# Mutating a minibinder against an Oxynema nuclease

The target is a nuclease from Oxynema, or possibly one domain of it. The site is a patch of loops, strands and helices where aromatic side chains lie among charged ones. A 73-residue minibinder meets it with its first and third helices.

Target sequence: MSDLSLNEIVDQLRELTRDLYWFSESDYAWEVRILPEATIAPETVRQQSQKPANAEIETVEFDPFFQRAVEEKDWYGDRERETVGRYRQLVQFLQENLHDLIVYRVGAIEVEIFVFGKTKTGEVVGLNTISVET

Starting binder sequence: SRRRRRRGRDDDDDRWQRNIMLKRYVRFREEVRRRPGASRAAYVYLELLLRYVERGNFREAQEMIRLLKKLLR

All structures and outcomes here are computed, not measured. Each candidate carries mutations in the binder and is compared with the incumbent, the best design so far.

## Glutamine in place of Trp16

Trp16, on the binder's first helix, rests against the target's Trp22, Phe23, Arg68, Ala69 and Tyr87. With glutamine here, the binder is likely far looser than the incumbent. The candidate cannot be placed reliably, probably because a small polar amide cannot fill the largely hydrophobic space the indole occupies.

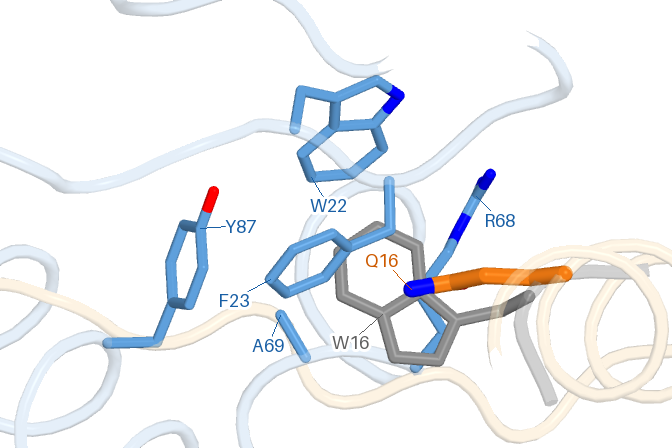
Glutamine (orange) in place of Trp16 (gray), laid onto the earlier pose, with the target's Trp22, Phe23, Arg68, Ala69 and Tyr87 in blue. Here and below, any dashes link polar atoms that lie close in one sampled model; only those that persist from model to model count as bonds in the text.

## Glycine in place of Asp13

Asp13, in the first helix, forms a salt bridge with the target's Lys73 and lies near the like-charged Glu71. Glycine makes the predicted hold much weaker. It has no lasting contact, and the binder's Arg7 also loses its bridge to the target's Glu133. Losing the charge pair may matter, as may glycine's tendency to loosen helices.

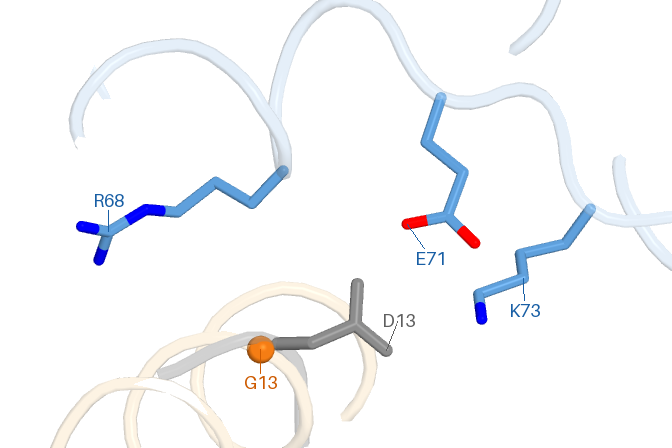
Glycine in place of Asp13, with the target's Arg68, Glu71 and Lys73.

## Aspartate in place of Asn19

The first helix's Asn19 lies against the target's Ser24 and Glu25. With aspartate, the interaction is predicted to be strongly disfavoured. No dependable pose emerges, plausibly because the new negative charge is repelled by the target's Glu25.

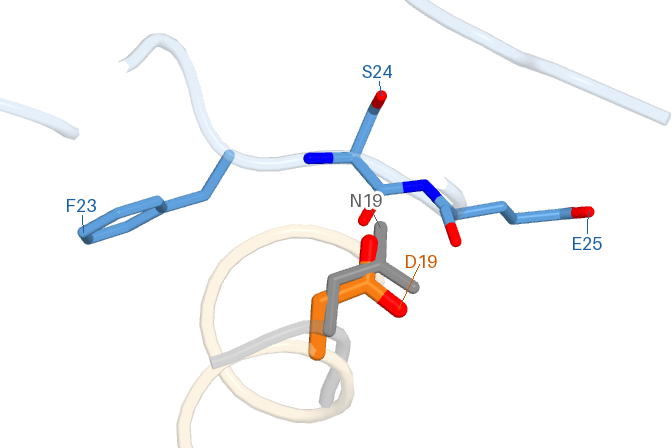
Aspartate in place of Asn19, with the target's Phe23, Ser24 and Glu25.

## Glutamate in place of Met21

Met21 reaches from the first helix to the target's Trp75. The glutamate candidate is expected to underperform the incumbent by a wide margin. Its placement is uncertain, but a carboxylate, which is costly to strip of water, seems a poor substitute for methionine against an aromatic ring.

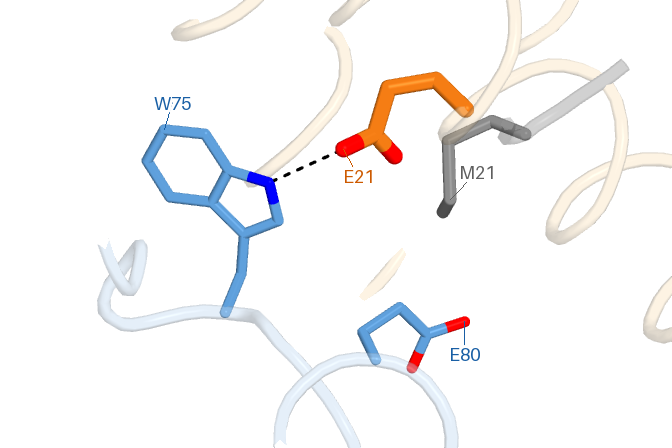
Glutamate in place of Met21, with the target's Trp75 and Glu80.

## Tryptophan in place of Asp13 and histidine in place of Asn19

Asp13 pairs with the target's Lys73, while Asn19 touches the target's Ser24 and Glu25. Together, these mutations greatly destabilize the modelled complex, leaving no trustworthy pose. Lost charge pairing or added bulk could be responsible, and the effects of the two mutations cannot be separated.

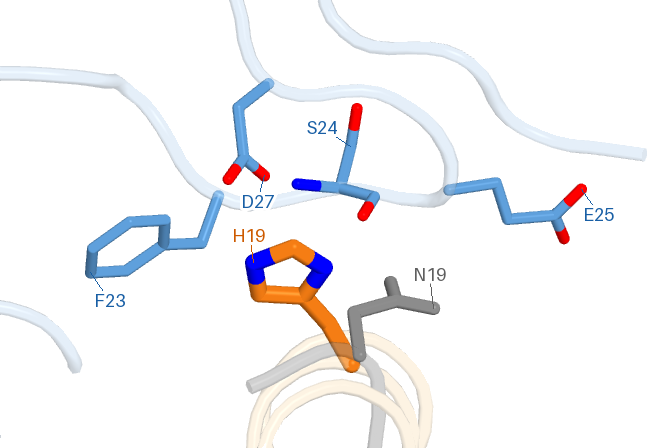
Histidine in place of Asn19, with the target's Phe23, Ser24, Glu25 and Asp27.

## Phenylalanine in place of Arg59

Arg59, on the third helix, bridges to the target's Asp74 and leans on its Trp75. Phenylalanine reduces predicted binding. The ring only grazes Trp75, and the binder's Gln17 shifts its hydrogen bond from the target's Tyr76 to Trp75. The lost salt bridge may be the cost in this pose.

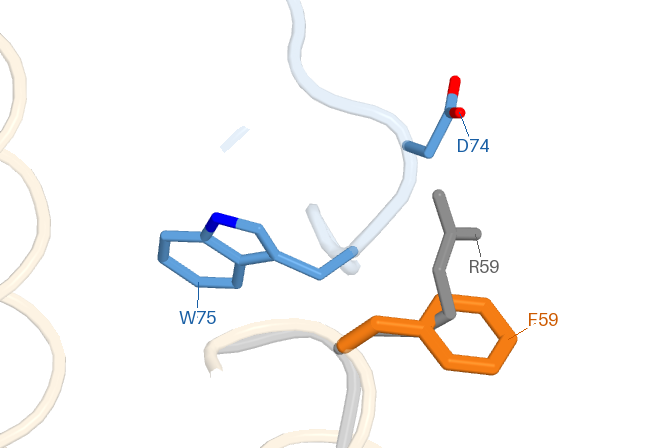
Phenylalanine in place of Arg59, with the target's Asp74 and Trp75.

## Tryptophan in place of Phe58

Phe58, also on the third helix, sits against the target's Trp75. With tryptophan, binding is likely on par with the incumbent's. The larger ring meets the same partner and apparently adds nothing useful. The starting design remains the incumbent.

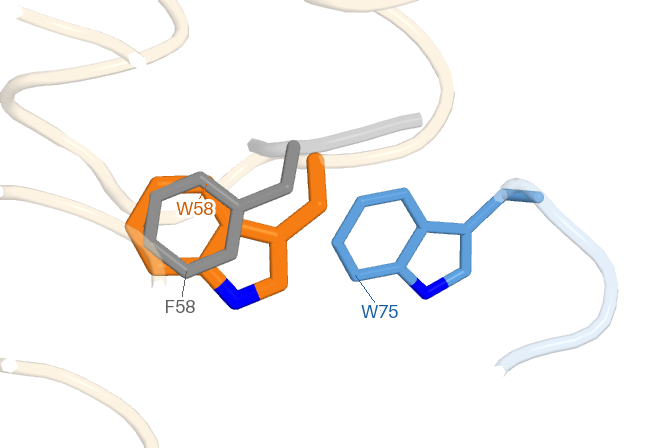
Tryptophan in place of Phe58, with the target's Trp75.

## Lysine in place of Arg9

Arg9, early in the first helix, just brushes the target's Gln67. Lysine tightens the predicted hold, and this candidate becomes the incumbent. Its contact with Gln67 is equally faint, and the binder's Arg7 loses its bridge to the target's Glu133, so the contacts do not explain the gain.

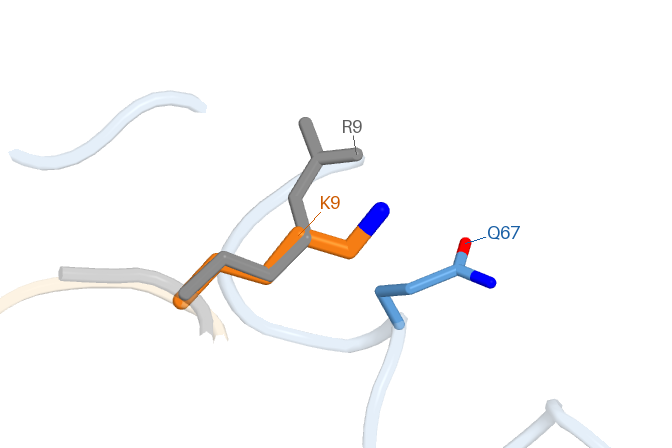
Lysine in place of Arg9, with the target's Gln67.

## Phenylalanine in place of Gln17

Gln17, in the first helix, contacts the target's Trp75 and Tyr76, hydrogen-bonding to the latter. With phenylalanine, the interaction is predicted to be favoured, and the mutation is carried forward. The ring keeps both neighbours and also reaches the target's Phe23, suggesting that aromatic packing outweighs the hydrogen bond.

The pose shifts too. The binder's Lys9 and Asp10 now pair with the target's Glu71 and Lys73, respectively, while the binder's Asp12 leaves the target's Arg68 and Trp16 leaves the target's Trp22.

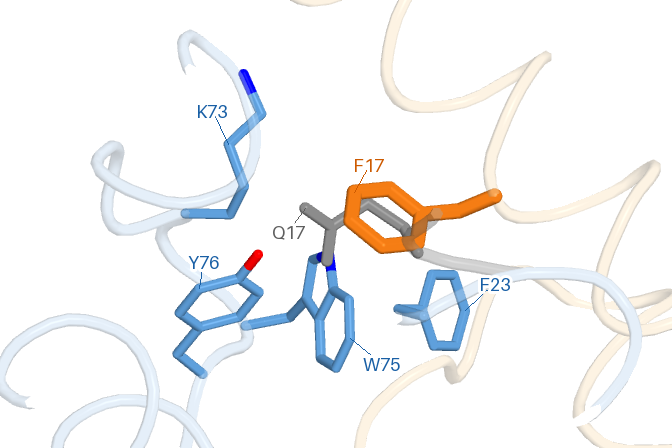
Phenylalanine in place of Gln17, with the target's Phe23, Lys73, Trp75 and Tyr76.

## Asparagine in place of Lys23

In the new pose, the first helix's Lys23 lies along the target's Glu25, forms a salt bridge with it, and hydrogen-bonds to the backbone of the target's Thr134. The asparagine candidate is expected to fall far short of the incumbent. It docks differently, with Asn23 only skimming the target's Phe23, Ser24 and Asp27. Asparagine probably lacks both the reach and the charge needed.

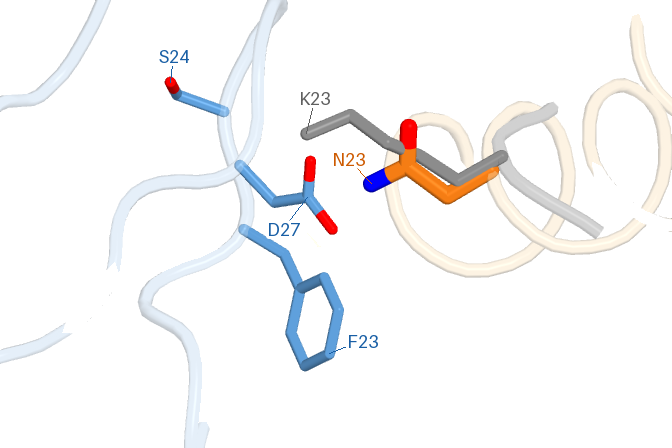
Asparagine in place of Lys23, with the old binder laid onto the new pose and the target's Phe23, Ser24 and Asp27.

## Tyrosine in place of Phe58

Phe58 still rests on the target's Trp75. Tyrosine leaves the modelled complex about as stable as before. It keeps that contact, while the binder's Met21 moves from Trp75 to the target's Phe23 and other nearby packing is lost. As with tryptophan, one aromatic ring seems as good as another.

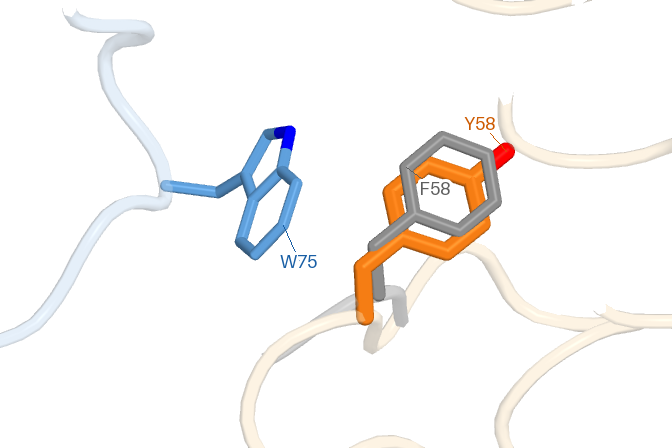
Tyrosine in place of Phe58, with the target's Trp75.

## Tyrosine in place of Arg6

Arg6, near the start of the first helix, forms a salt bridge with the target's Asp74. With tyrosine, predicted binding is essentially unaltered. The new side chain finds no consistent partner, so this outlying bridge probably contributes little.

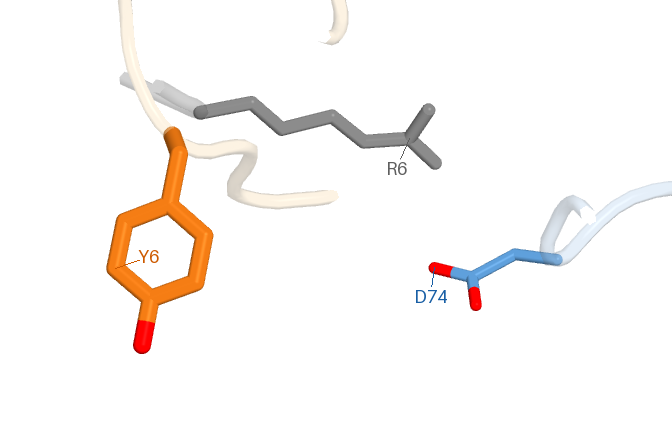
Tyrosine in place of Arg6, with the target's Asp74.

## Isoleucine in place of Phe17

Phe17 nestles among the target's Phe23, Trp75 and Tyr76. With isoleucine, the binder is likely far looser than the incumbent. Ile17 keeps Trp75 and Tyr76 but misses Phe23. The pose shifts, breaking the bridges from the binder's Asp10 and Asp13 to the target's Lys73 and Arg68. Hydrophobicity alone seems insufficient, since neither isoleucine nor glutamine spans this cluster as the flat ring does.

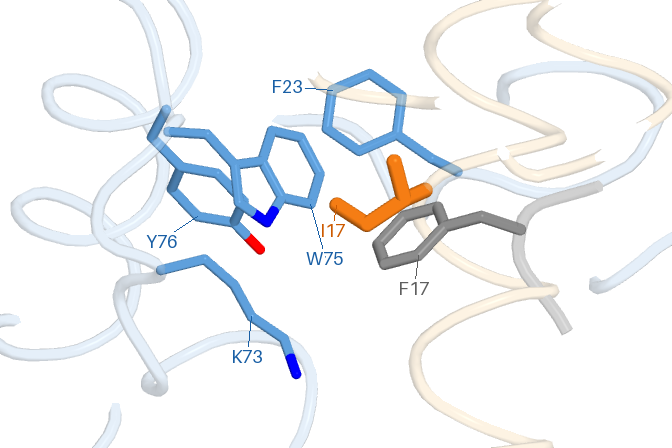
Isoleucine in place of Phe17, with the target's Phe23, Lys73, Trp75 and Tyr76.

## Leucine in place of Lys23

Lys23 engages the target's Glu25 and the backbone of its Thr134. Leucine weakens the predicted hold. It still lies against Glu25 but makes neither the salt bridge nor the hydrogen bond. The retained packing may explain why it loses less than asparagine, while both results point to the value of lysine's charged tip.

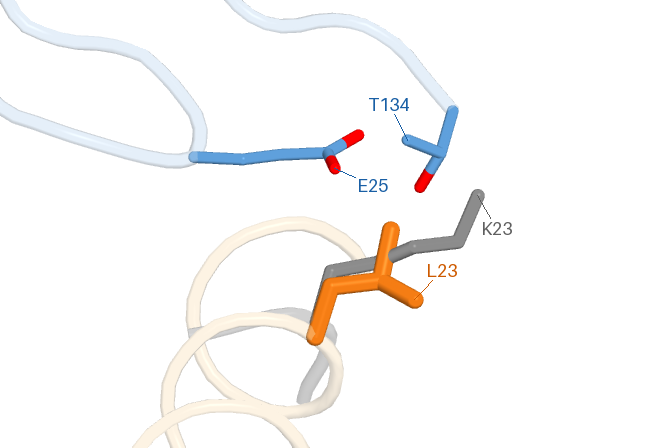
Leucine in place of Lys23, with the target's Glu25 and Thr134.

## Glutamate in place of Trp16

Trp16 now lies against the target's Phe23 and Arg68. With glutamate, the interaction is predicted to be heavily disfavoured, and no clear pose is found. Although glutamate could in principle pair with Arg68, this position appears to need a broad nonpolar surface, which glutamine also lacks.

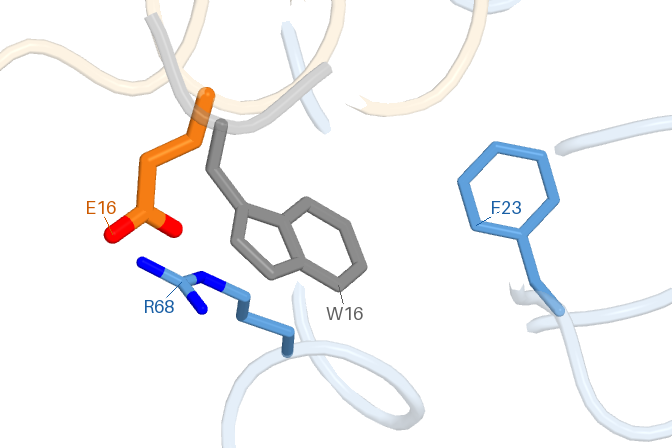
Glutamate in place of Trp16, laid onto the earlier pose, with the target's Phe23 and Arg68.

## Glycine in place of Arg59

In the incumbent, Arg59 touches the target's Trp75 and hydrogen-bonds to the backbone of that residue and Tyr76. The glycine candidate is expected to roughly match the incumbent. Only a faint contact with Trp75 remains, so those bonds seem dispensable. Arg59 no longer bridges to the target's Asp74 in this pose, which may be why replacing it costs less than it did earlier.

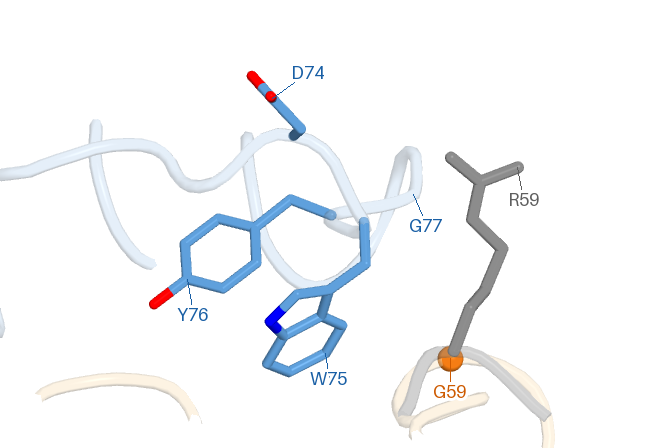
Glycine in place of Arg59, with the target's Asp74, Trp75, Tyr76 and Gly77.

## Tryptophan in place of Arg59

This mutation replaces the same arginine, with its bonds to the backbone of the target's Trp75 and Tyr76. The modelled stability of the complex is about unchanged. The indole merely skirts the target's Trp75, Tyr76, Gly77 and Glu80. With glycine and tryptophan faring alike, size seems to matter little here in this pose.

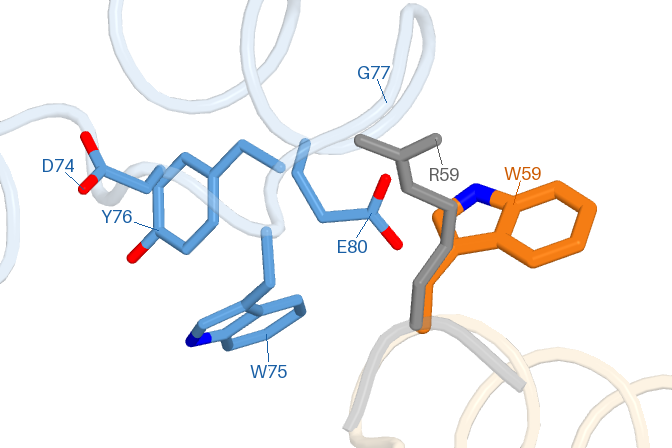
Tryptophan in place of Arg59, with the target's Asp74, Trp75, Tyr76, Gly77 and Glu80.

## Valine in place of Ala38 and tyrosine in place of Arg66

Ala38 sits in a binder loop with no regular target contact. Arg66, on the third helix, presses against the target's like-charged Arg79. The pair of mutations enhances predicted binding, and both are kept. Val38 stays clear of the target, Tyr66 lies against Arg79, and the binder's Glu63 gains a salt bridge to that arginine. Relief of repulsion is a plausible reason, but neither mutation is tested alone, so the credit cannot be assigned.

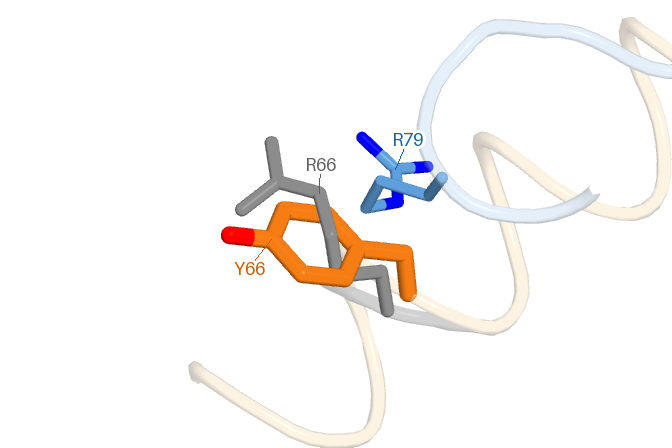
Tyrosine in place of Arg66, with the target's Arg79.

## The resulting design

The best design overall carries Lys9, Phe17, Val38 and Tyr66. It is predicted to bind far better than the starting design, with a confidently modelled interface.

Final binder sequence: SRRRRRRGKDDDDDRWFRNIMLKRYVRFREEVRRRPGVSRAAYVYLELLLRYVERGNFREAQEMIYLLKKLLR

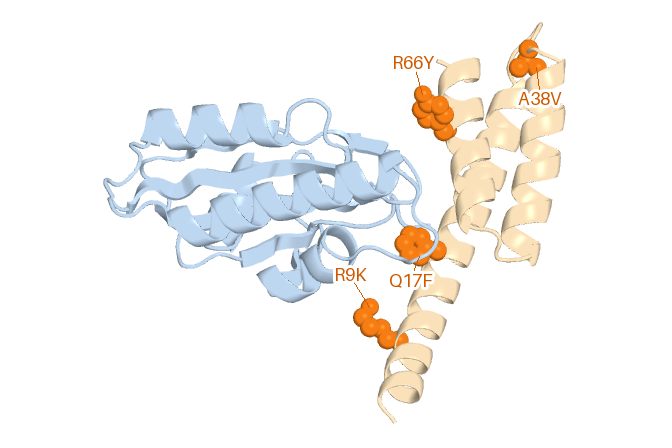
The final complex, with the target in pale blue, the binder in pale orange and the side chains that differ from the start as orange spheres.

## What this target wants from a binder

The predictions favour a nonpolar core on the binder's first helix: tryptophan at 16 against the target's Phe23 and Arg68, phenylalanine at 17 spanning the target's Phe23, Trp75 and Tyr76, and methionine at 21 on the target's Trp75.

Around that core they favour complementary charges, with aspartate at 13 facing the target's Lys73 and Arg68, and lysine at 23 reaching the target's Glu25 and Thr134. Lysine is preferred to arginine at 9, for unclear reasons. Tyrosine at 66 beside the target's Arg79 is supported only together with valine at 38. There is more freedom at 58, where the aromatics tried are interchangeable, and at 6 and 59 once Phe17 is present.

The predictions argue against small polar or acidic side chains at 16, acids at 19 or 21, glycine at 13, isoleucine at 17, and shorter, uncharged replacements for the binder's Lys23.